A glutamate sits in one of the helices of the target, a DUF3006 domain-containing protein from Halobacteria, and the starting nanobody rests its CDR2 loop against it. All structures and binding effects here are inferred by computation, not observed in experiments.

Target: MSDGTYTATVDRIEEGIAVCLLESEGEVIDERRLDAGELPDDCGEGTVLEIELRNDEVVALTPDRGESERRRERAQSRFDRLSRRPDEER

Starting nanobody: EVQLVESGGGVVQPGGSLRLSCVASRITVSTVVMAWYRQTPGNQRDWLATIWVDGRTSYADSVKGRFTVSRDNAKNTVYLQMNSLRPEDTALYYCRDTATNYWGQGTLVTVSS

The two are predicted to dock like this:
Amino acid sequence: MSDGTYTATVDRIEEGIAVCLLESEGEVIDERRLDAGELPDDCGEGTVLEIELRNDEVVALTPDRGESERRRERAQSRFDRLSRRPDEER
Amino acid sequence: EVQLVESGGGVVQPGGSLRLSCVASRITVSTVVMAWYRQTPGNQRDWLATIWVDGRTSYADSVKGRFTVSRDNAKNTVYLQMNSLRPEDTALYYCRDTATNYWGQGTLVTVSS
């Protein structure tokens, strides 16, 4: 992949390995596997990171706490809307 | 709050060596990913080297073989050993805690005859 900074999500952590899915324009475009011990303390499954790549290699990880919170809020709003009974009154 | 203080910059002749230090407070350098960057006027900061939590290191091609990143956990300090310095290495050098996105204040390196 080209050098640069990418938005990624921690998809899963299994046996000490974090699988991070790299995103572009709303689509998953690649993945990177990292030792889970390299993740910031607050970056468990479902959190958003900015990943810096140089020569196809991860060289930095930065939490995107604002985007993690925005995604959590959007999911809660969708759940609230979908869990209401259909209203048959007019 | 996290503070990172770089030191060890100065004026050196081409071919010379310098060791930069980054002393951290409010974090433990052995538990976070630490990196060195440099910046010239009018340009973005360029990544140079990373030391990972497990002690593995990564280097930009422009400095590989000349620069070595290391850490001293007892002093809570990260080092950048710079050998075979060239005029193009003249820059303001920063250390960074990449996990919390904190940057040091910078230390100036000038390589000049």

That glutamate is target Glu38. Numbering runs sequentially along each chain and follows no antibody scheme. Every round mutates the template, the best nanobody so far, and is compared with it. Mutated residues always belong to the binder, and the residues they contact belong to the target.

## Round 1: positions 53, 54 and 98

Q: In CDR2, Val53 and Asp54 hydrogen-bond to Glu38 through the backbone. Val53 also packs against it, while Asp54 lies near the like charges of Asp35 and Glu38. In CDR3, Thr98 grazes Leu61, Thr62 and Pro63. Mutating valine 53 to lysine, aspartate 54 to asparagine and threonine 98 to leucine would impair predicted recognition. True?

A: Not true; predicted recognition improves greatly, and this becomes the template. Lys53 adds hydrogen bonds to the backbone of Gly37 and Leu39, Asn54 adds one to Glu38, and Leu98 packs against Ala60. Making CDR2 more positive plausibly suits this acidic patch, but no mutation can be credited alone.

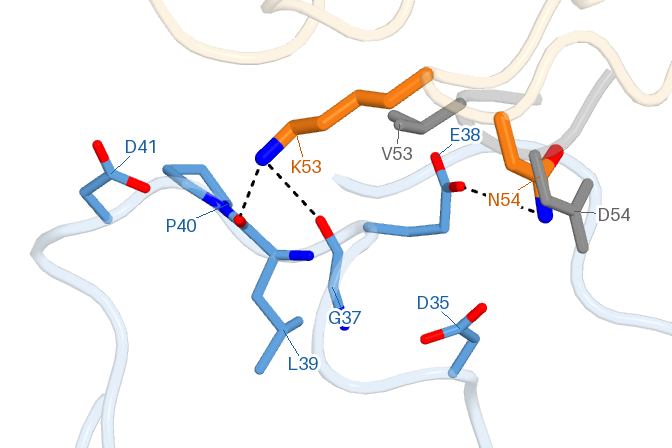
Valine 53 to lysine and aspartate 54 to asparagine near target Asp35, Glu38 and Asp41, with old side chains gray, new ones orange and target residues blue. These views use one predicted model apiece and draw its polar contacts as dashes; some don't hold up in repeat predictions, and the text doesn't count them.

## Round 2: position 99

Q: Ala99 lies against Pro40 and makes a backbone hydrogen bond to Arg65. Is alanine 99 to serine a predicted gain, loss or neutral change?

A: A loss, so alanine stays. Serine keeps both contacts, which leaves the drop unexplained; perhaps its hydroxyl finds no partner.

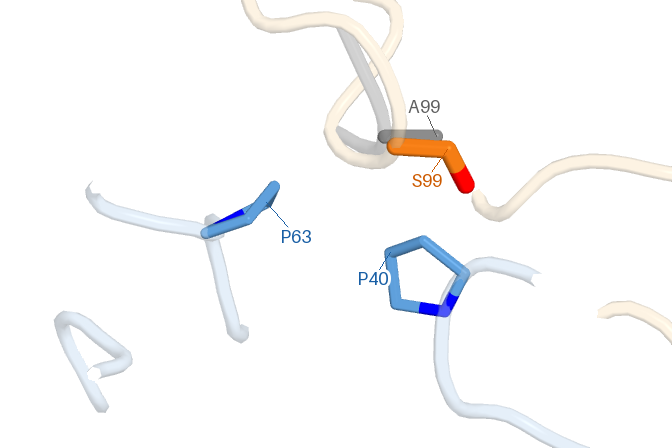
Alanine 99 to serine, with target Pro40 and Pro63.

## Round 3: position 50

Q: Thr50 in CDR2 hydrogen-bonds to the backbone of Val59, in a target strand. Could you tell me whether threonine 50 to isoleucine improves predicted affinity?

A: No, it drops sharply, and threonine stays. The variant cannot be placed reliably on the target. Isoleucine is branched like threonine but lacks the hydroxyl, so the missing hydrogen bond is a likely cause.

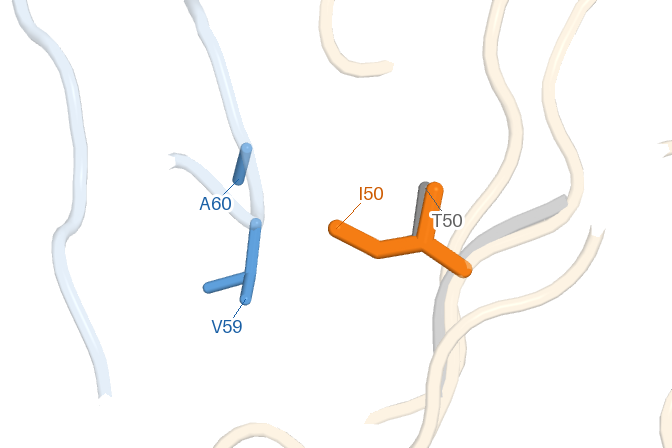
Threonine 50 to isoleucine, laid onto the earlier pose beside target Val59 and Ala60.

## Round 4: position 98

Q: Leu98 packs against Ala60. Imagine a binder differing only by leucine 98 to arginine. How would its predicted affinity compare?

A: Much lower, so leucine stays. No dependable binding arrangement emerges. A long, charged side chain probably fits poorly against alanine's small nonpolar surface.

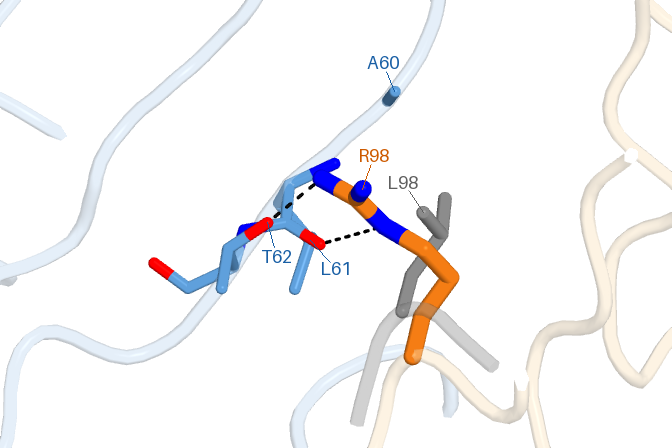
Leucine 98 to arginine, with target Ala60, Leu61 and Thr62.

## Round 5: position 99

Q: Consider alanine 99 to lysine, where alanine contacts Pro40 and Arg65. Does it raise, lower or preserve predicted binding?

A: It lowers it greatly, and the template stands. Lysine keeps both contacts and adds a salt bridge to Asp41, so the contacts do not explain the loss. The position may favor a small, nonpolar side chain.

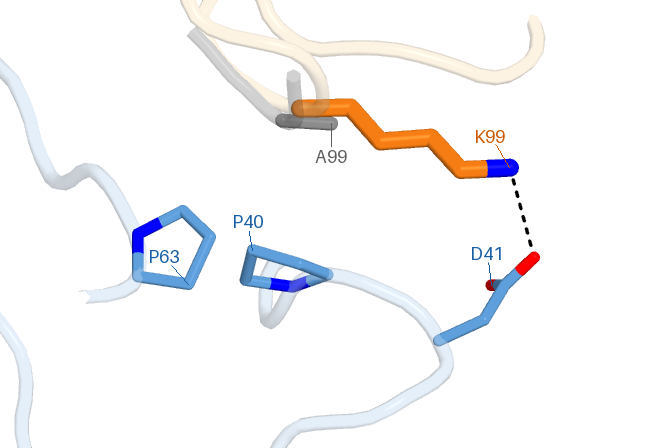
Alanine 99 to lysine, with target Pro40, Asp41 and Pro63.

## Round 6: position 33

Q: Val33 in CDR1 only brushes Glu38. Does valine 33 to asparagine reduce predicted affinity?

A: No, it raises it, giving a new template. Asn33 hydrogen-bonds to the backbone of Glu38, which valine's side chain cannot do. Binder Lys53 gains a salt bridge to Asp41, Arg56 gains one to Glu38, and Asn54 hydrogen-bonds to Asp35. The backbone bonds from positions 53 and 54 to Glu38 disappear, as does Ala99's packing on Pro40. The benefit may come from this whole rearrangement.

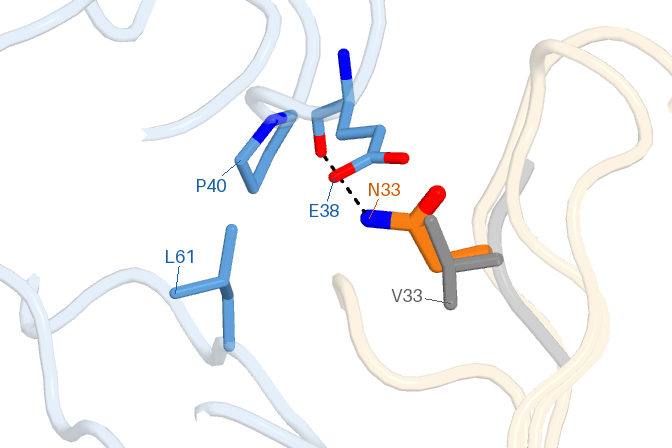
Valine 33 to asparagine, with target Glu38, Pro40 and Leu61.

## Round 7: position 53

Q: Lys53 pairs with Asp41 and hydrogen-bonds to the Leu39 backbone. Lysine 53 to glutamate would impair predicted recognition. True?

A: True, and severely, so lysine stays. Glu53 puts negative charge beside Asp41, probably turning attraction into repulsion. Binder Asn54 also loses its contacts with Glu38, though Asn101 gains packing on Thr62.

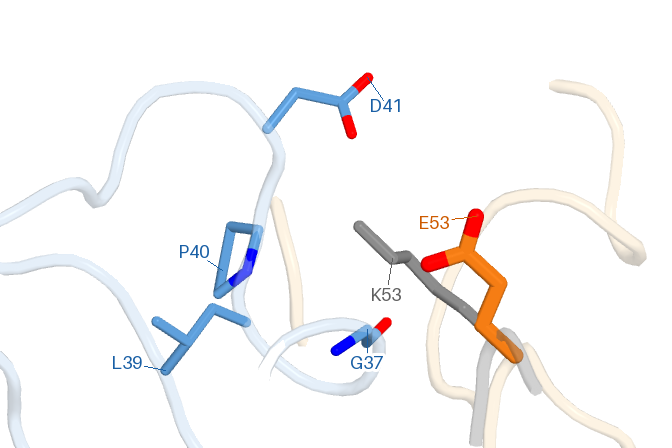
Lysine 53 to glutamate, with target Gly37, Leu39 and Asp41.

## Round 8: positions 50, 53 and 56

Q: Thr50 bonds to the Val59 backbone, Lys53 to Leu39 and Asp41, and Arg56 to Glu38. Label the combination of threonine 50 to lysine, lysine 53 to leucine and arginine 56 to proline as a predicted gain, loss or neutral change.

A: A large loss, and none is kept. The modelled complex is too uncertain to read contacts from. The side chains behind the salt bridges and the strand hydrogen bond vanish together, so blame cannot be divided.

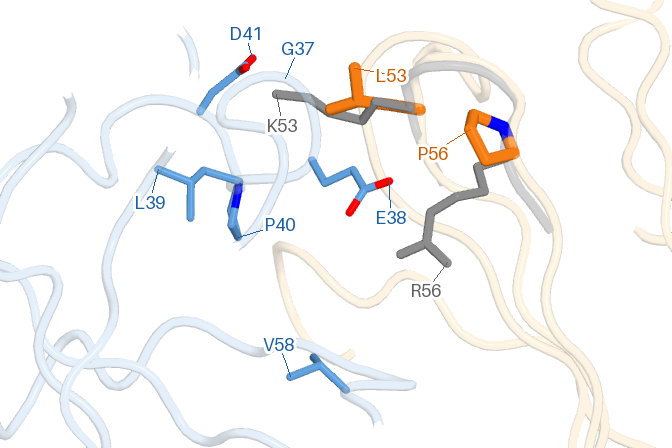
Lysine 53 to leucine and arginine 56 to proline, laid onto the earlier pose near target Glu38, Asp41 and Val58.

## Round 9: positions 56, 96 and 98

Q: Arg56 pairs with Glu38, Arg96 in CDR3 skims Thr62, and Leu98 packs on Ala60 with a backbone hydrogen bond to Thr62. Do arginine 56 to tyrosine, arginine 96 to serine and leucine 98 to isoleucine together improve predicted affinity?

A: No, it falls steeply, and the template stands. The variant has no trustworthy placement. Removing positive charge facing an acidic target may hurt, as may reshaping position 98.

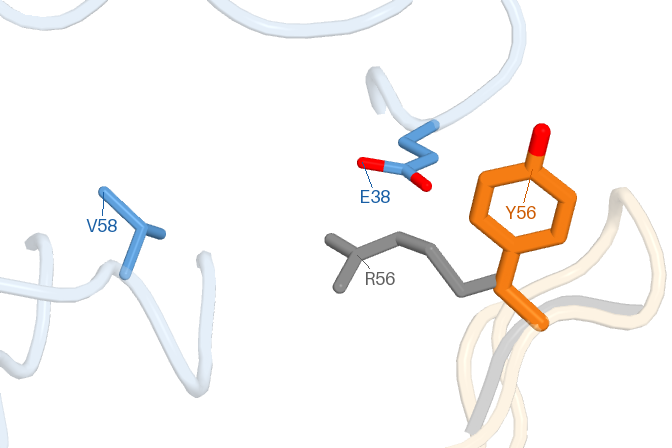
Arginine 56 to tyrosine, laid onto the earlier pose near target Glu38 and Val58.

## Round 10: positions 53, 54 and 96

Q: Lys53 holds Leu39 and Asp41, Asn54 hydrogen-bonds to Asp35 and Glu38, and Arg96 just reaches Thr62. Imagine lysine 53 to arginine, asparagine 54 to methionine and arginine 96 to aspartate. How would predicted affinity compare?

A: Far lower, so all are discarded. Arg53 retains lysine's contacts and adds more. Met54 packs against Gly37 and Glu38 without asparagine's hydrogen bonds, and Asp96 makes no lasting contact. The lost bonds and the added negative charge are both suspects.

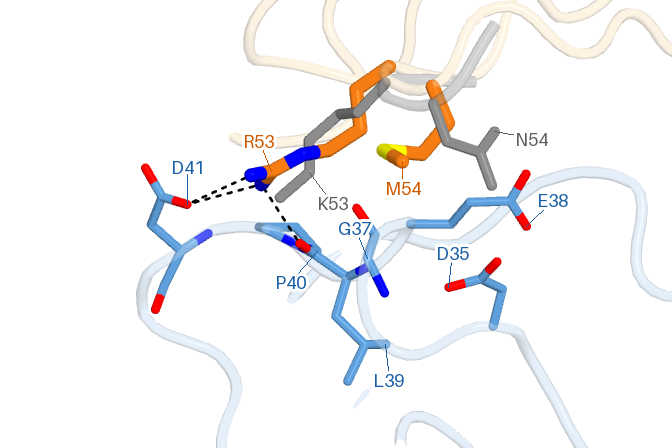
Lysine 53 to arginine and asparagine 54 to methionine, with target Asp35, Gly37, Glu38 and Asp41.

## Round 11: position 100

Q: Thr100 in CDR3 has no consistent contact with the target. Does threonine 100 to tyrosine raise, lower or preserve predicted binding?

A: It raises it, and the variant becomes the template. Tyr100 packs against Arg65, and binder Leu98 gains packing on Thr62. An aromatic ring offers arginine a broad, flat face that threonine probably cannot match.

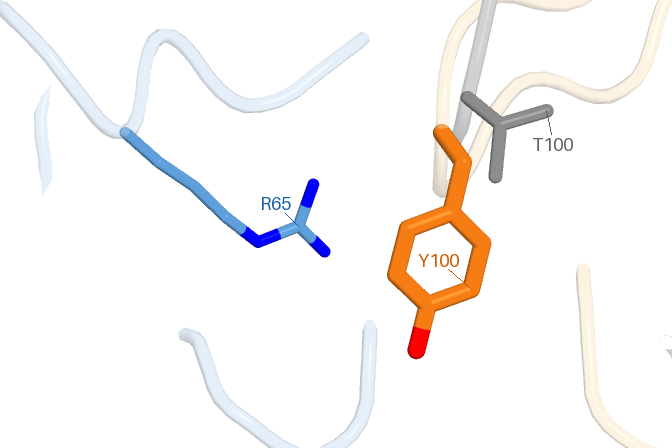
Threonine 100 to tyrosine, with target Arg65.

## Round 12: position 100

Q: Tyr100 rests against Arg65. Does tyrosine 100 to serine reduce predicted affinity?

A: Yes, so tyrosine stays. Serine loses touch with the target, and Leu98 no longer packs on Thr62. A hydroxyl without the ring appears insufficient.

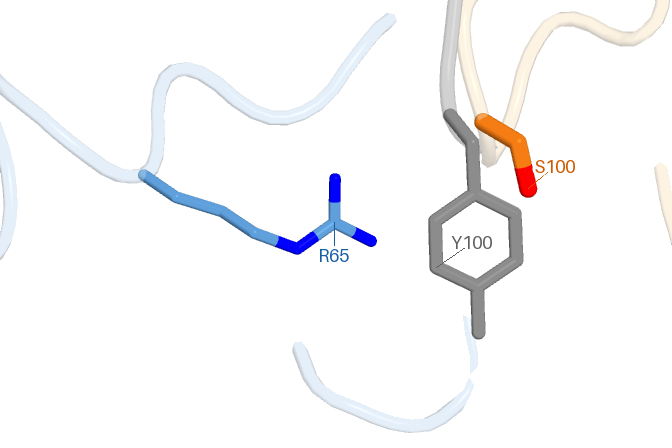
Tyrosine 100 to serine, with target Arg65.

## Round 13: position 53

Q: Lys53 contacts Leu39 and Asp41. Lysine 53 to arginine, alone, would impair predicted recognition. True?

A: Not true; it stays about level, and lysine is retained. Arginine keeps those bonds, hydrogen-bonds to the Gly37 backbone and packs on Gly37 and Glu38. Packing on Thr62 passes from Leu98 to Asn101. Positive charge seems to matter more than extra contacts, and the loss in round 10 probably stems from the other mutations.

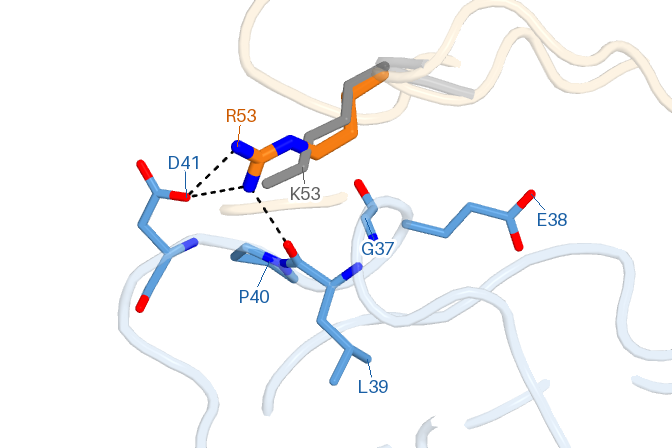
Lysine 53 to arginine, with target Gly37, Glu38, Leu39 and Asp41.

## Round 14: position 50

Q: Thr50 still hydrogen-bonds to the Val59 backbone. On the present template, is threonine 50 to isoleucine a predicted gain, loss or neutral change?

A: A large loss, and threonine stays. Ile50 makes only glancing contact with Val59 and Ala60. Binder Trp47 picks up a hydrogen bond to the Val59 backbone, but this apparently cannot replace threonine's.

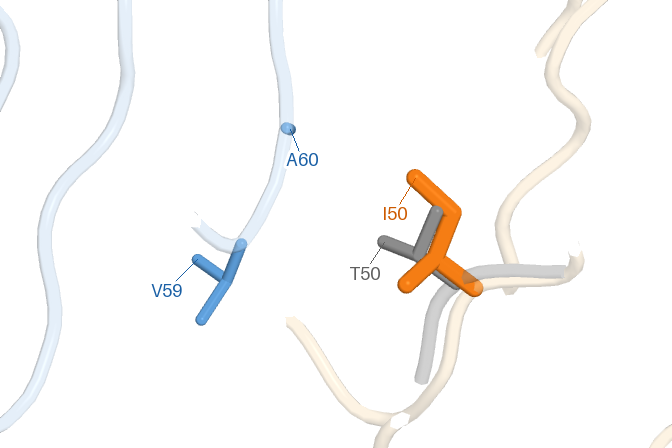
Threonine 50 to isoleucine, with target Val59 and Ala60.

## Round 15: position 100

Q: Tyr100 packs against Arg65. Does tyrosine 100 to tryptophan improve predicted affinity?

A: No, it is roughly steady, and tyrosine remains. Tryptophan also lies against Arg65, suggesting that either ring serves and extra size adds little.

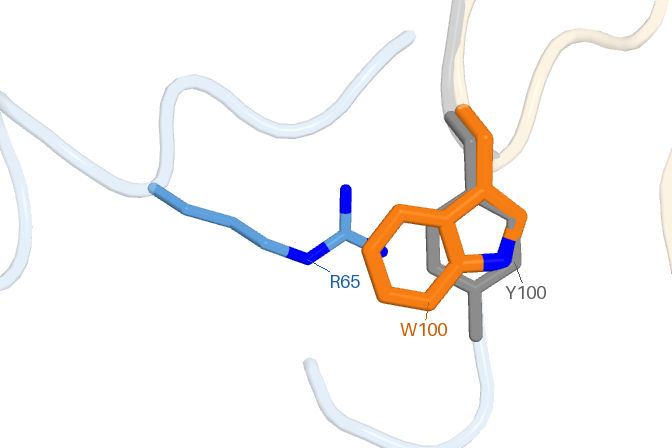
Tyrosine 100 to tryptophan, with target Arg65.

## Round 16: positions 53, 99 and 101

Q: Lys53 engages Leu39 and Asp41, Ala99 makes a backbone bond to Arg65, and Asn101 lightly touches Thr62. Imagine lysine 53 to serine, alanine 99 to glutamate and asparagine 101 to histidine. How would predicted affinity compare?

A: Much lower, and none is adopted. Ser53 bonds only to the Gly37 backbone. Glu99 pairs with Arg65, packs on Pro40 and bonds to the Asp41 backbone, but approaches that aspartate's like charge. His101 packs on Thr62 and bonds to the Pro63 backbone, while Tyr100 leaves Arg65. The charge changes near Asp41 and the lost ring contact may outweigh the additions.

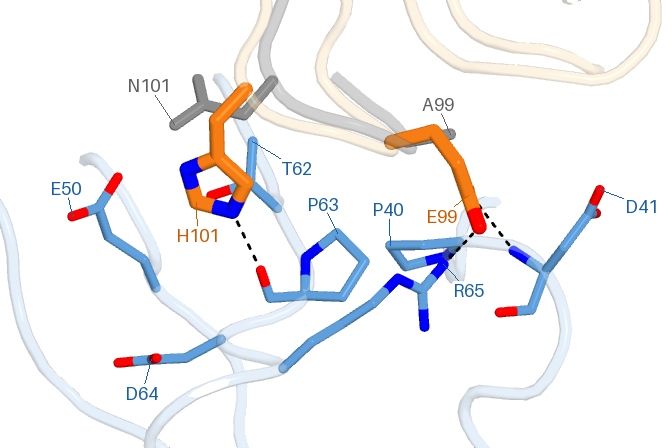
Alanine 99 to glutamate and asparagine 101 to histidine, with target Asp41, Thr62, Pro63 and Arg65.

## Round 17: position 52

Q: Trp52 in CDR2 spans Glu38 and the strand from Val58 to Leu61. Does tryptophan 52 to valine raise, lower or preserve predicted binding?

A: It lowers it greatly, so tryptophan stays. Valine reaches only Glu38, and binder Asn54 loses its hold on Asp35 and Glu38. The large ring probably both covers the strand and positions the loop.

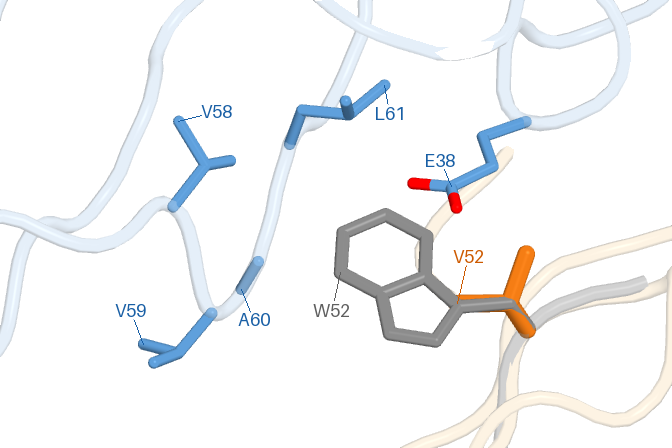
Tryptophan 52 to valine, with target Glu38 and Val58 through Leu61.

## Round 18: position 98

Q: Leu98 packs against Ala60 and Thr62. Does leucine 98 to isoleucine reduce predicted affinity?

A: Yes, sharply, and leucine stays. Isoleucine keeps Ala60 but loses Thr62, while binder Ala99 regains Pro40. Branching nearer the backbone may spoil the fit, though the contacts hardly explain so large a drop.

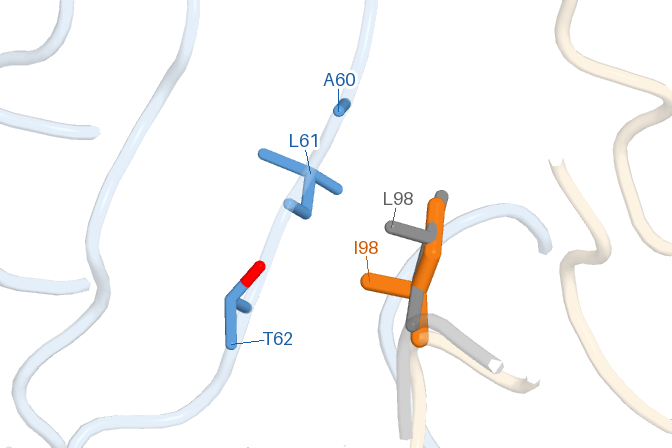
Leucine 98 to isoleucine, with target Ala60, Leu61 and Thr62.

## Round 19: position 53

Q: Lys53 still bonds to Leu39 and Asp41. On the present template, lysine 53 to glutamate would impair predicted recognition. True?

A: True, though less severely than in round 7, and lysine stays. Glu53 again faces the like charge of Asp41, and binder Asn54 stops packing on Glu38. Repulsion remains the likely reason.

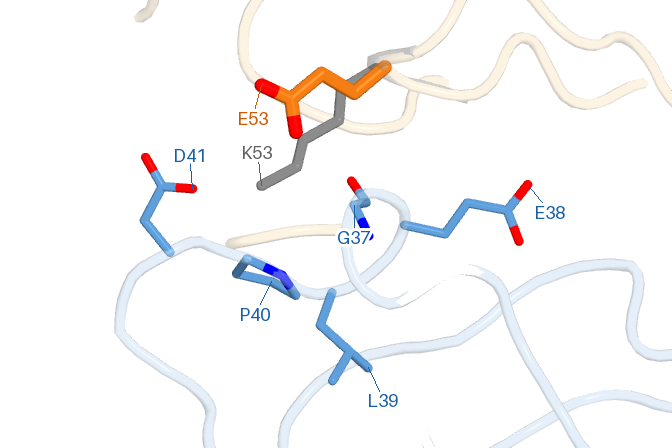
Lysine 53 to glutamate, with target Glu38, Leu39 and Asp41.

## What the target wants

The best design overall comes from round 11 and is predicted to bind far better than the start, with a confidently modelled interface. It carries valine 33 to asparagine, valine 53 to lysine, aspartate 54 to asparagine, threonine 98 to leucine and threonine 100 to tyrosine.

Final nanobody: EVQLVESGGGVVQPGGSLRLSCVASRITVSTVNMAWYRQTPGNQRDWLATIWKNGRTSYADSVKGRFTVSRDNAKNTVYLQMNSLRPEDTALYYCRDLAYNYWGQGTLVTVSS

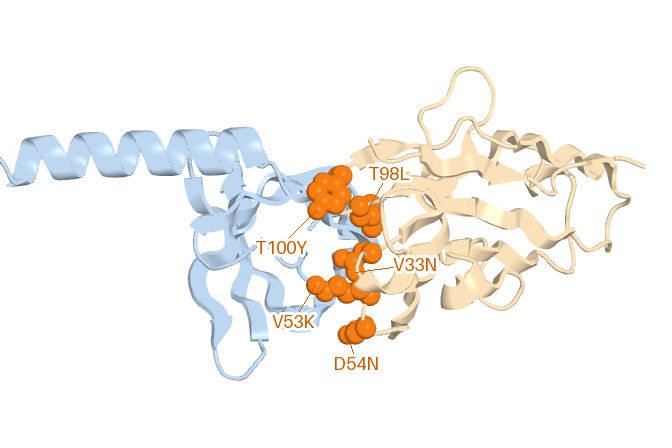
The final complex, with the target pale blue, the binder pale orange and side chains that differ from the start as orange spheres.

Around target Asp35, Glu38 and Asp41, the predictions favor hydrogen-bond donors and positive charge: asparagine at binder position 33 and lysine or arginine at 53. Asn54 and Arg56 fit this picture, although neither is tested alone.

Along the target strand from Val58 to Thr62, they favor threonine's hydroxyl at binder position 50, tryptophan's broad ring at 52 and leucine's shape at 98. Near target Arg65, they favor a small alanine at 99 and an aromatic ring at 100. The unchanged binder framework completes the modelled interface: Tyr37 meets target Glu52, Asp46 and Trp47 meet target Arg54, and Asp61 meets target Asn55.

The predictions disfavor negative charge facing target Asp41, isoleucine at binder position 50 or 98, arginine at 98, serine or lysine at 99, and small side chains at 52 or 100, even when the replacement looks conservative or adds a salt bridge.